The target was a DUF2750 domain-containing protein from Paenibacillaceae.

Target sequence: MFEECMDALGDNTRIYSLDESVRVIARLVFSFPFTNWGSIDWNSVERKIAIHDVDEIRKLDEFENENELLIIWDEMNLPVVESTLEKILNHFDDVEAVGFNTWIVNMEMNKLIEISHDGRITFGKYDGN

Starting antibody Fv, with heavy and light chains each numbered sequentially: VH: QVQLQESGPGLVKPSETLSLTCTVSGFTILFYALHWVRQAPGKGLEWLGVIRLLGITDYNTPFTSRLTISVDTSKNQFSLKLSSVTAADTAVYYCAREDEHYFEHWGQGTLVTVSS VL: EIVLTQSPDFQSVTPKEKVTITCRASQSVSTLLHWYQQKPDQSPKLLIKHASTLQSGIPSRFSGSGSGTDFTLTINSLEAEDAATYYCQQGYSDKSTFGQGTKLEIK

Computed backbone of the complex, before any changes:
């Protein structure tokens, strides 16, 4: 699953080291309101949109100036991966298939897509100070 | 798939430090609050403490001076250290994962006897 | 500290009877009260979550009710395999607590 995803994303993909990945995950958990059981607390996020189709993400102006995005999987021993929005969306099924929950987040950690294990996709903007 | 397993010495001498490790699998340890619970022989369940996201801990009040809970993300483990033990600390020790404020996933438990 | 007091401490029961166990919290825990079954030499097993939601795989003869401070676990038509110790637990506070337990034996 992971290796197939890396093949699909191709040349513009950076795989973080384990140490880098832990630091990125810590930034994610600090920047967004997480529950104690591995998901975003969407009740604490006012600016959010339910996504029903990947093409809805393509139409969002929110990512126009984002060059690289981070892919973070809730799966044991997987690294954080850096790619582009275009690559991620073109291979969305491969990205989604890797882990239990998946987060796609910008470098500033204020815009996030959660792909829940139950199939729900939510986009949100959050500035937690 | 989700599994927790306690490990550590079964016998600890009085006044020494009890040290246990919980090894987890099937989930990313960093995203979950993780608890220790114990049960003295013939007694009820006693909550000891939790380690939450970013390493934030909370301990049952009687244990705040003696208890340390820590996590090692690279090993998928979290640990308990209880200092200055007495016979009253003889118990089965459980690790558990929090889900929506309850404990669905428990380890098998490990008996620790405090004796000379 | 939120103290959970169960009643009764012990009950000897005949198969097929209805059993009721209560748990009273020293202050409101909303619906964040959960019930566990523990058999000898086993880990606790979740039965009821959030006061009244039956955990997957648990027989429908188990049910839970209550909110705030007063909670009840009911076993309709007790079976021999239900001989065990039952605990309530609150997840409302940052510091969780358990009731003292209720032991059920079969006559």
């Amino acid at each position: 699953m992971f290796e197939e995803c890396m093949d699909a994303l191709g040349d513009n993909t950076r795989i973080y080291s384990l140490d880098e990945s832990v630091r990125v995950i810590a930034r994610l958990v600090f920047s967004f309101p997480f529950t104690n059981w591995g998901s975003i607390d969407w009740n604490s996020v006012e600016r959010k949109i339910a996504i029903h189709d990947v093409d809805e993400i393509r139409k969002l102006d929110e990512f126009e100036n984002e060059n690289e995005l981070l892919i973070i999987w809730d799966e044991m021993n997987l690294p954080v991966v850096e790619s582009t929005l275009e690559k991620i969306l073109n291979h969305f099924d491969d990205v989604e298939a890797v882990g239990f929950n998946t987060w796609i987040v910008n470098m500033e950690m204020n815009k996030l897509i959660e792909i829940s294990h139950d199939g729900r996709i939510t986009f949100g903007k959050y500035d937690g100070n | 798939q989700v599994q927790l397993q306690e490990s550590g010495p079964g016998l600890v001498k009085p006044s020494e430090t009890l040290s246990l490790t919980c090894t987890v699998s099937g989930f990313t340890i960093l995203f979950y609050a993780l608890h220790w619970v114990r049960q003295a022989p013939g007694k009820g369940l006693e909550w000891l403490g939790v380690i939450r996201l970013l390493g934030i801990t909370d301990y049952n009040t009687p244990f705040t001076s003696r208890l340390t809970i820590s996590v090692d993300t690279s090993k998928n483990q979290f640990s308990l250290k209880l200092s200055s033990v007495t016979a009253a600390d003889t118990a089965v020790y459980y690790c558990a994962r929090e889900d929506e404020h309850y404990f669905e996933h428990w380890g098998q438990g490990t008996l620790v006897t405090v004796s000379s | 500290e939120i103290v959970l007091t169960q009643s009764p401490d012990f009950q000897s029961v005949t198969p097929k009877e209805k059993v009721t166990i209560t748990c009273r919290a020293s202050q409101s825990v909303s619906t964040l009260l959960h019930w566990y079954q523990q058999k000898p030499d086993q880990s606790p097993k979740l039965l009821i979550k959030h006061a009244s939601t039956l955990q997957s795989g648990i027989p429908s003869r188990f049910s839970g009710s209550g909110s705030g401070t007063d909670f009840t676990l009911t076993i309709n038509s007790l079976e021999a395999e239900d001989a065990a110790t039952y605990y309530c637990q609150q997840g409302y506070s940052d510091k969780s607590t358990f009731g003292q337990g209720t032991k059920l034996e079969i006559k």

All structures and binding outcomes described here were computed, and none was measured in an experiment.

The first variant, heavy Y32M/L53K, ranked lower than the starting design, which remained the reference. Heavy Tyr32 in CDR-H1 had rested against target Trp37 and Gly38, and heavy Leu53 in CDR-H2 against target Val29, Phe34 and Asn36. The variant could not be placed reliably on the target. Losing an aromatic ring beside tryptophan or bringing a charge to a largely nonpolar patch could each have been responsible.

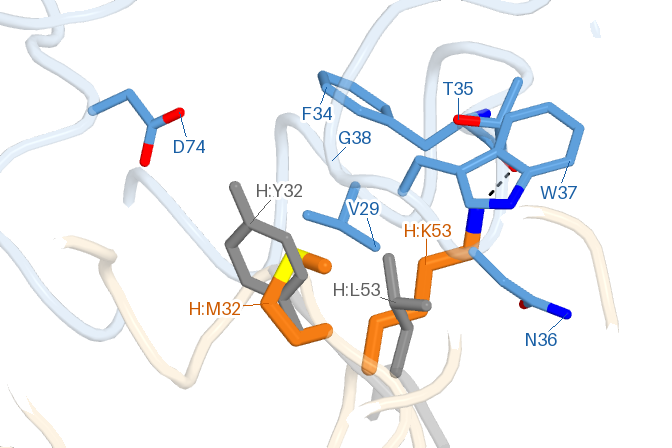
Heavy Y32M/L53K near target Val29, Phe34, Asn36, Trp37 and Gly38, with old side chains in gray, new ones in orange and target residues in blue. Here and below, any dashes link polar atoms that lie close in one sampled model; the text follows the consensus of the predictions, so the two can differ.

Heavy L53M/E100V underperformed in silico. It replaced the leucine beside target Val29 and Phe34 with a more flexible side chain, and the CDR-H3 glutamate lying against target Trp37 with a short, branched one. No dependable binding geometry emerged, so the new contacts were unknown and neither change could be singled out.

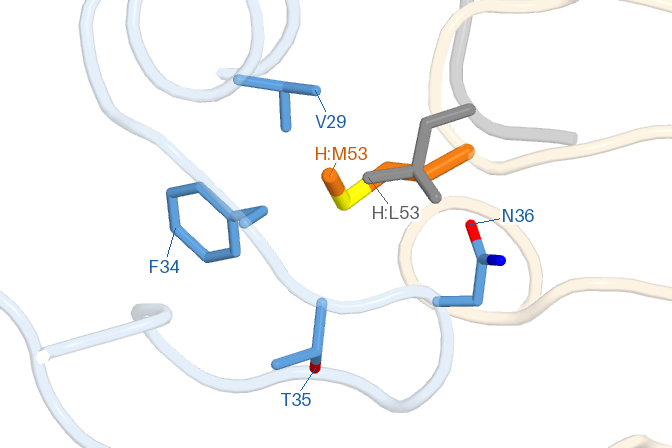
Heavy L53M, overlaid on the reference pose, with target Val29, Phe34, Thr35 and Asn36.

With heavy A33H/E100V, the modelled interface deteriorated. Heavy Ala33 had sat against target Asn36, their backbones joined by a hydrogen bond, and a histidine ring may have been too large for so close an approach. However, the variant's placement was uncertain, and it shared E100V with the previous one, so the substitution beside target Trp37 was also a possible cause.

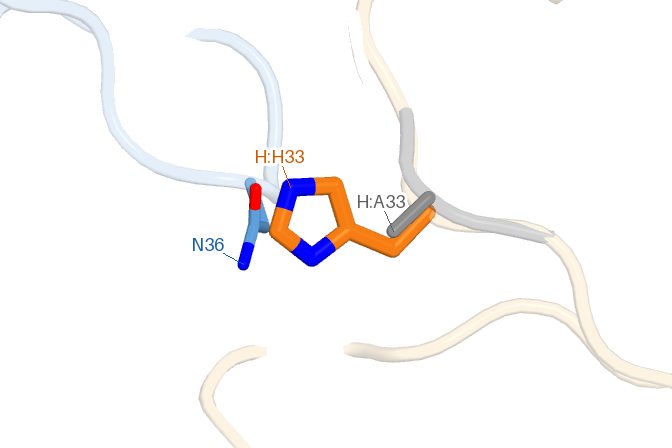
Heavy A33H, overlaid on the reference pose, beside target Asn36.

Heavy E104G ranked higher and became the new reference. Neither glutamate nor glycine at this CDR-H3 position made a lasting contact with the target, so the contacts did not explain the gain. Removing a negative charge or giving the loop more backbone freedom may have helped indirectly.

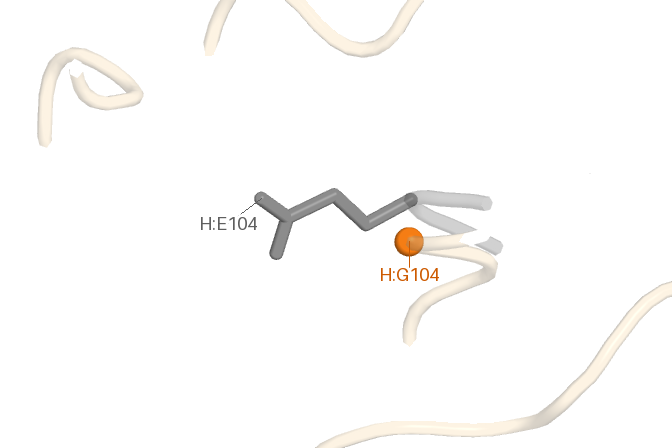
Heavy E104G, with no target residue near enough to be drawn.

Heavy R52K/L53Q was predicted to stabilize the complex, and both changes were carried forward. Heavy position 52 only grazed target Asn36, whether as arginine or lysine. Heavy Gln53 kept the leucine's contact with target Val29, gave up those with Phe34 and Asn36, and formed a hydrogen bond to the backbone of Thr35. Heavy Glu98 also gained a hydrogen bond to target Asn36. Glutamine plausibly suited this boundary between helix and loop, offering methylene groups to the valine and an amide to the backbone, although its effect was not separated from that of R52K.

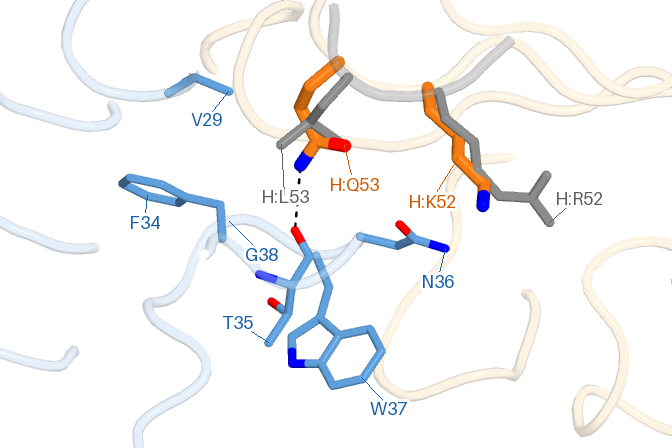
Heavy R52K/L53Q with target Val29 and the loop from Phe34 to Gly38.

The next variant, heavy D99Y, outperformed the reference in silico and replaced it. Heavy Asp99 had hardly reached target Trp37, whereas the tyrosine lay against it. An aromatic ring offers an indole much more surface than a short carboxylate does, which probably accounted for the gain. Nearby, side-on contact with target Gly38 passed from heavy Tyr32 to heavy Phe31.

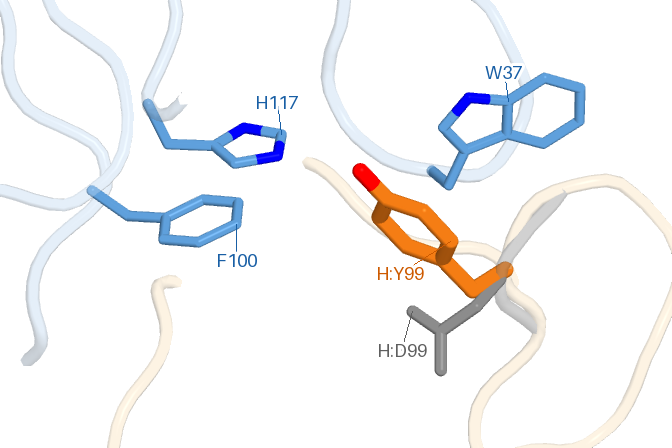
Heavy D99Y with target Trp37, Phe100 and His117.

Heavy A33N ranked far lower. The alanine's close contact and backbone hydrogen bond with target Asn36 gave way to a complex with no trustworthy arrangement. Because this change came alone, the loss could be assigned to heavy position 33. Together with the earlier histidine variant, it suggested that there was little room for a larger side chain where the backbones met.

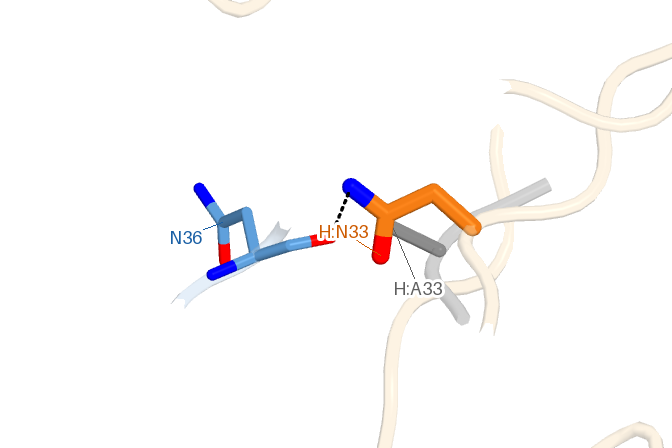
Heavy A33N beside target Asn36.

Heavy F31S was predicted to destabilize the complex severely. Heavy Phe31 had occupied a mostly hydrophobic pocket formed by target Ile25, Leu28, Val29, Phe34, Gly38, Asp74 and Trp103, with a backbone hydrogen bond to Gly38. With serine there, the antibody had no well-defined position on the target. A small polar side chain presumably left the pocket unfilled and removed a major anchor.

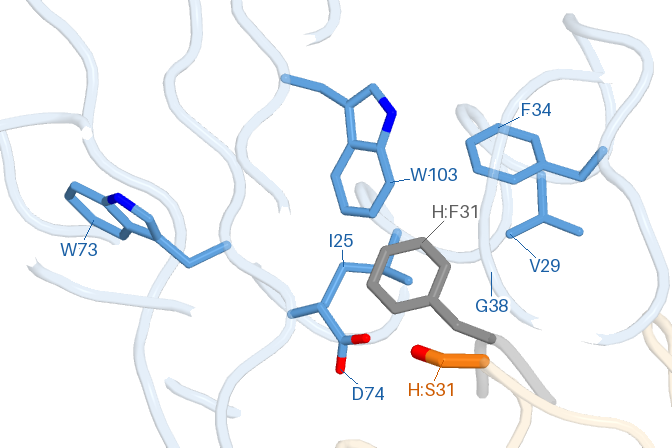
Heavy F31S, overlaid on the reference pose, among target Ile25, Val29, Phe34, Gly38, Asp74 and Trp103.

Heavy F31Y underperformed in silico by a wide margin. The tyrosine retained the backbone hydrogen bond to target Gly38 and still met Ile25, Val29, Asp74 and Trp103, but no longer fitted closely against Leu28, Phe34 or Gly38. Heavy Thr28 also lost its hydrogen bonds to target Asp74, and heavy Ser25 its contact with target Met76. The added hydroxyl was probably too bulky or too polar for the pocket, displacing the ring and the surrounding loop.

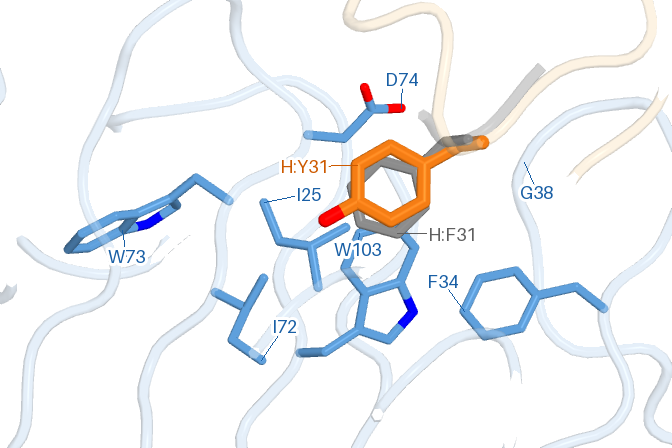
Heavy F31Y among target Ile25, Phe34, Gly38, Ile72, Asp74 and Trp103.

For heavy K52Q/Y99E, the modelled interface deteriorated. Heavy Gln52, like the lysine, only brushed target Asn36, while heavy Glu99 kept little of the tyrosine's contact with target Trp37. Close contact with target Gly38 reverted from heavy Phe31 to Tyr32, and heavy Thr28 lost a hydrogen bond to target Asp74. Loss of the ring at heavy position 99 was the likelier cause, given that aspartate had also ranked below tyrosine there, but K52Q could not be excluded.

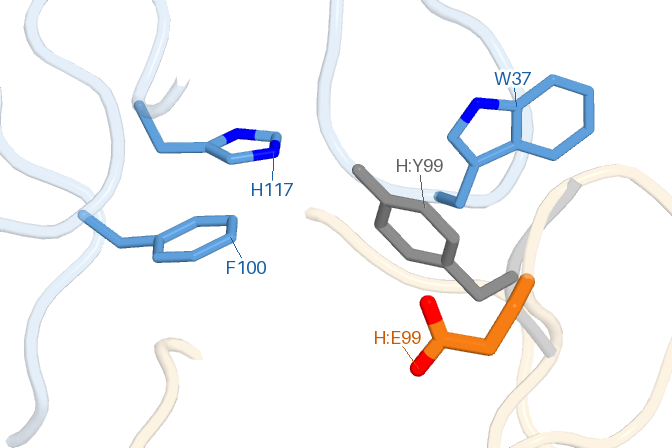
Heavy Y99E with target Trp37, Phe100 and His117.

Heavy F27L/T28H ranked about level with the reference and was not adopted. Heavy Phe27 had only skimmed target Asp74 and Met76, whereas the leucine reached target Phe100. Heavy His28 lay against target Ile25, Asp74 and Glu75 and kept the backbone hydrogen bond to Asp74, but lacked the threonine's other hydrogen bonds to Asp74 and the Glu75 backbone. In the framework, heavy Ser25 left target Met76 and heavy Asn76 lost its hydrogen bond to target Asn77. Contact with target Gly38 again shifted from heavy Phe31 to Tyr32. The new surface contacts may have roughly offset the losses.

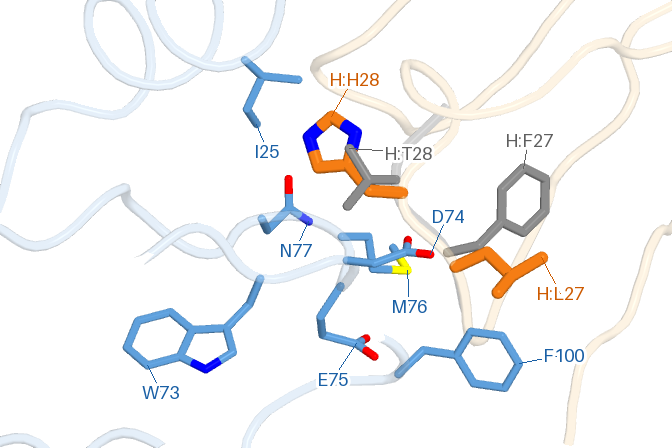
Heavy F27L/T28H with target Ile25, Asp74, Glu75, Met76 and Phe100.

Heavy F31Y/E100D was predicted to destabilize the complex greatly. Heavy Asp100 stayed against target Trp37, as the glutamate had. Heavy Tyr31 again lost the close fit to target Leu28, Phe34 and Gly38, the last of which met heavy Tyr32 instead. Heavy Thr28 lost its backbone hydrogen bond and close fit to target Asp74, and heavy Ser25 parted from target Met76. F31Y alone had produced a similarly large drop, so the result said little about E100D beyond its failure to compensate.

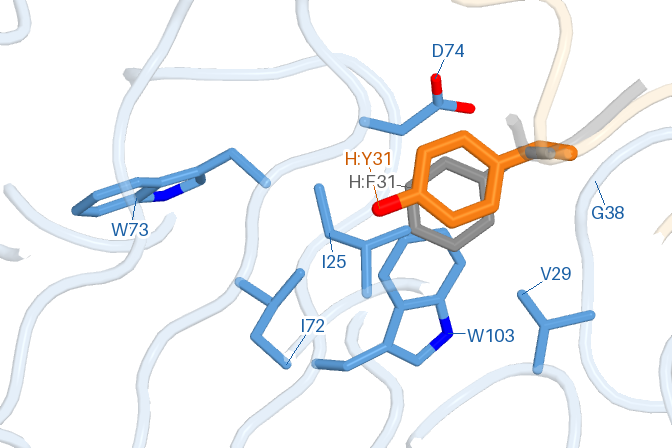
Heavy F31Y among target Ile25, Val29, Gly38, Trp73, Asp74 and Trp103.

The heavy L34G/H101Y variant ranked lower. Tyrosine at heavy position 101 leaned on target Trp37, as histidine had, and heavy position 34 made no persistent target contact in either form. The losses lay elsewhere, in the contact of heavy Ser25 with target Met76 and the hydrogen bonds from heavy Thr28 to target Asp74. Glycine may have removed internal support for CDR-H1, but the contacts at the changed positions did not account for the outcome.

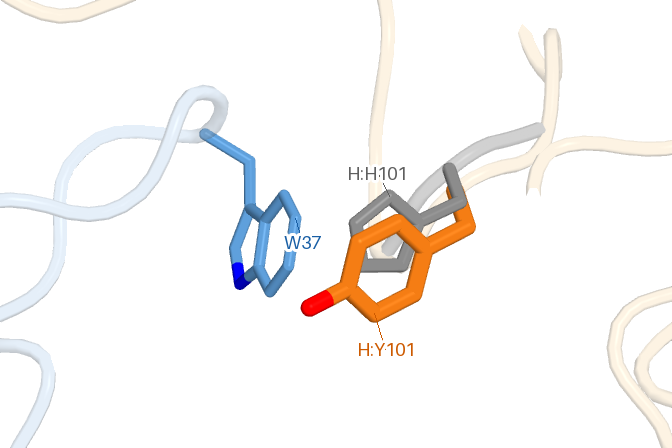
Heavy H101Y beside target Trp37.

Heavy T28I left the ranking essentially unchanged, and the reference was kept. Isoleucine rested against target Asp74 and Glu75 without any of the threonine's hydrogen bonds. Heavy Ser25, Leu30 and Tyr32 also lost close contact with target Met76, Val22 and Asp74, respectively. Nonpolar contact apparently could stand in for hydrogen bonding at heavy position 28, which made the loss of those bonds an unlikely sole explanation for earlier declines.

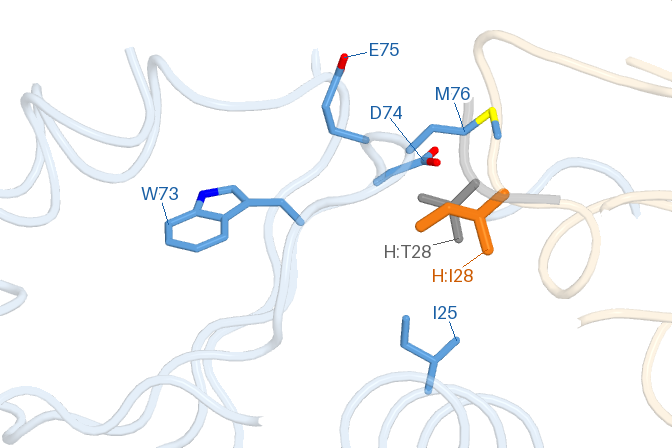
Heavy T28I with target Ile25, Trp73, Asp74, Glu75 and Met76.

With heavy L30V/Y99D, the modelled interface deteriorated sharply. Heavy Leu30 had spanned Val22 and Ile25 on the target helix, but the shorter valine made only glancing contact with Ile25. Heavy Asp99 scarcely met target Trp37, and heavy Phe31 lost its close fit to target Gly38. The return to aspartate undid an earlier gain, and reduced coverage of the helix may have added to the cost, although L30V was not tested alone.

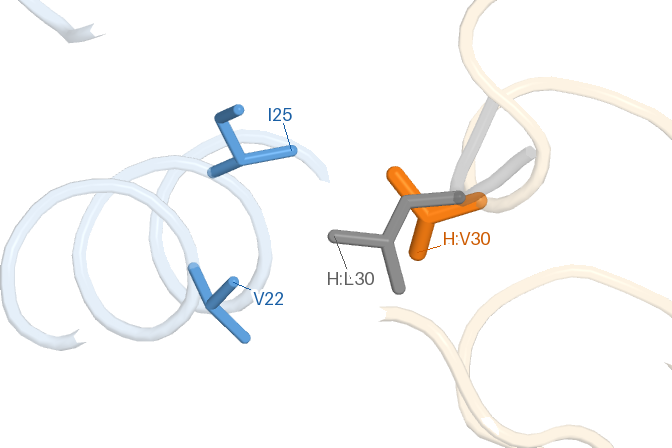
Heavy L30V beside target Val22 and Ile25.

Heavy G26E/F31M greatly underperformed in silico. Heavy Gly26 had lightly touched target Met76, and the glutamate found no lasting partner. Heavy Met31 kept the backbone hydrogen bond to target Gly38 and contacts with Val29, Phe34, Gly38 and Trp103, but lost Ile25, Leu28 and Asp74. Also missing were the contact of heavy Ser25 with target Met76 and hydrogen bonds from heavy Thr28 and Asn76 to target Asp74 and Asn77, respectively. A flexible hydrophobic chain probably filled the pocket less well than a flat ring, though G26E may have contributed.

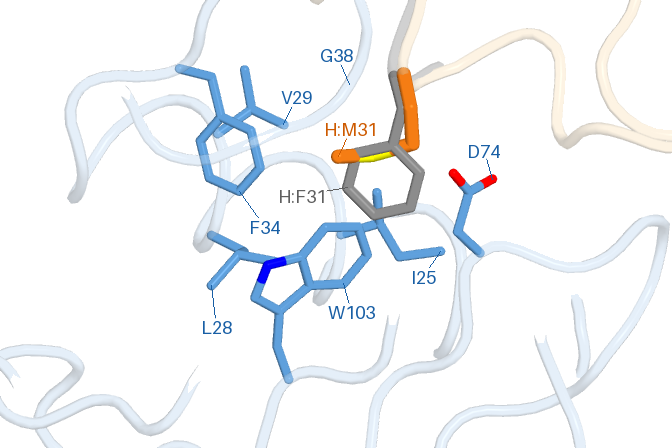
Heavy F31M among target Ile25, Leu28, Val29, Phe34, Gly38, Asp74 and Trp103.

The best design overall carried heavy R52K/L53Q/D99Y/E104G with an unchanged light chain. It ranked far higher than the starting design, and its interface was predicted with confidence.

Final sequence: VH: QVQLQESGPGLVKPSETLSLTCTVSGFTILFYALHWVRQAPGKGLEWLGVIKQLGITDYNTPFTSRLTISVDTSKNQFSLKLSSVTAADTAVYYCAREYEHYFGHWGQGTLVTVSS VL: EIVLTQSPDFQSVTPKEKVTITCRASQSVSTLLHWYQQKPDQSPKLLIKHASTLQSGIPSRFSGSGSGTDFTLTINSLEAEDAATYYCQQGYSDKSTFGQGTKLEIK

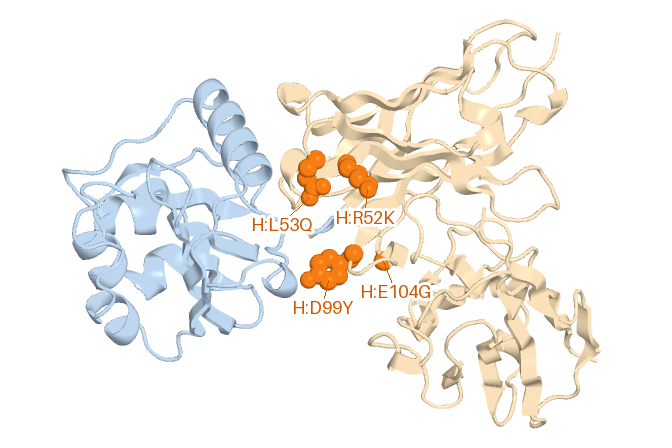
The whole final complex, with the target in pale blue, the binder in pale orange and side chains that differ from the start as orange spheres.

The predictions favored an interface carried by the heavy chain and centered on heavy Phe31, seated in the pocket lined by target Ile25, Leu28, Val29, Phe34 and Trp103. They also favored a small alanine at heavy position 33, where the backbone paired with target Asn36, and an aromatic side chain at heavy position 99, which joined heavy Tyr32, Glu100 and His101 around target Trp37. On the less direct evidence of paired changes, they preferred a hydrophobic residue with leucine's reach at heavy position 30, against target Val22 and Ile25, and heavy Lys52 with Gln53, the latter bridging target Val29 and the Thr35 backbone. Heavy Gly104 was favored without any steady target contact, while heavy position 28 accepted threonine, isoleucine or, alongside F27L, histidine.

The changes to avoid, by the same predictions, were replacing heavy Phe31, even with tyrosine, enlarging heavy Ala33 and placing an acidic residue at heavy position 99. Variants with methionine at heavy position 32, glycine at 34, lysine or methionine at 53, or valine at 100 also ranked lower, although each of those changes was seen only in combination with another.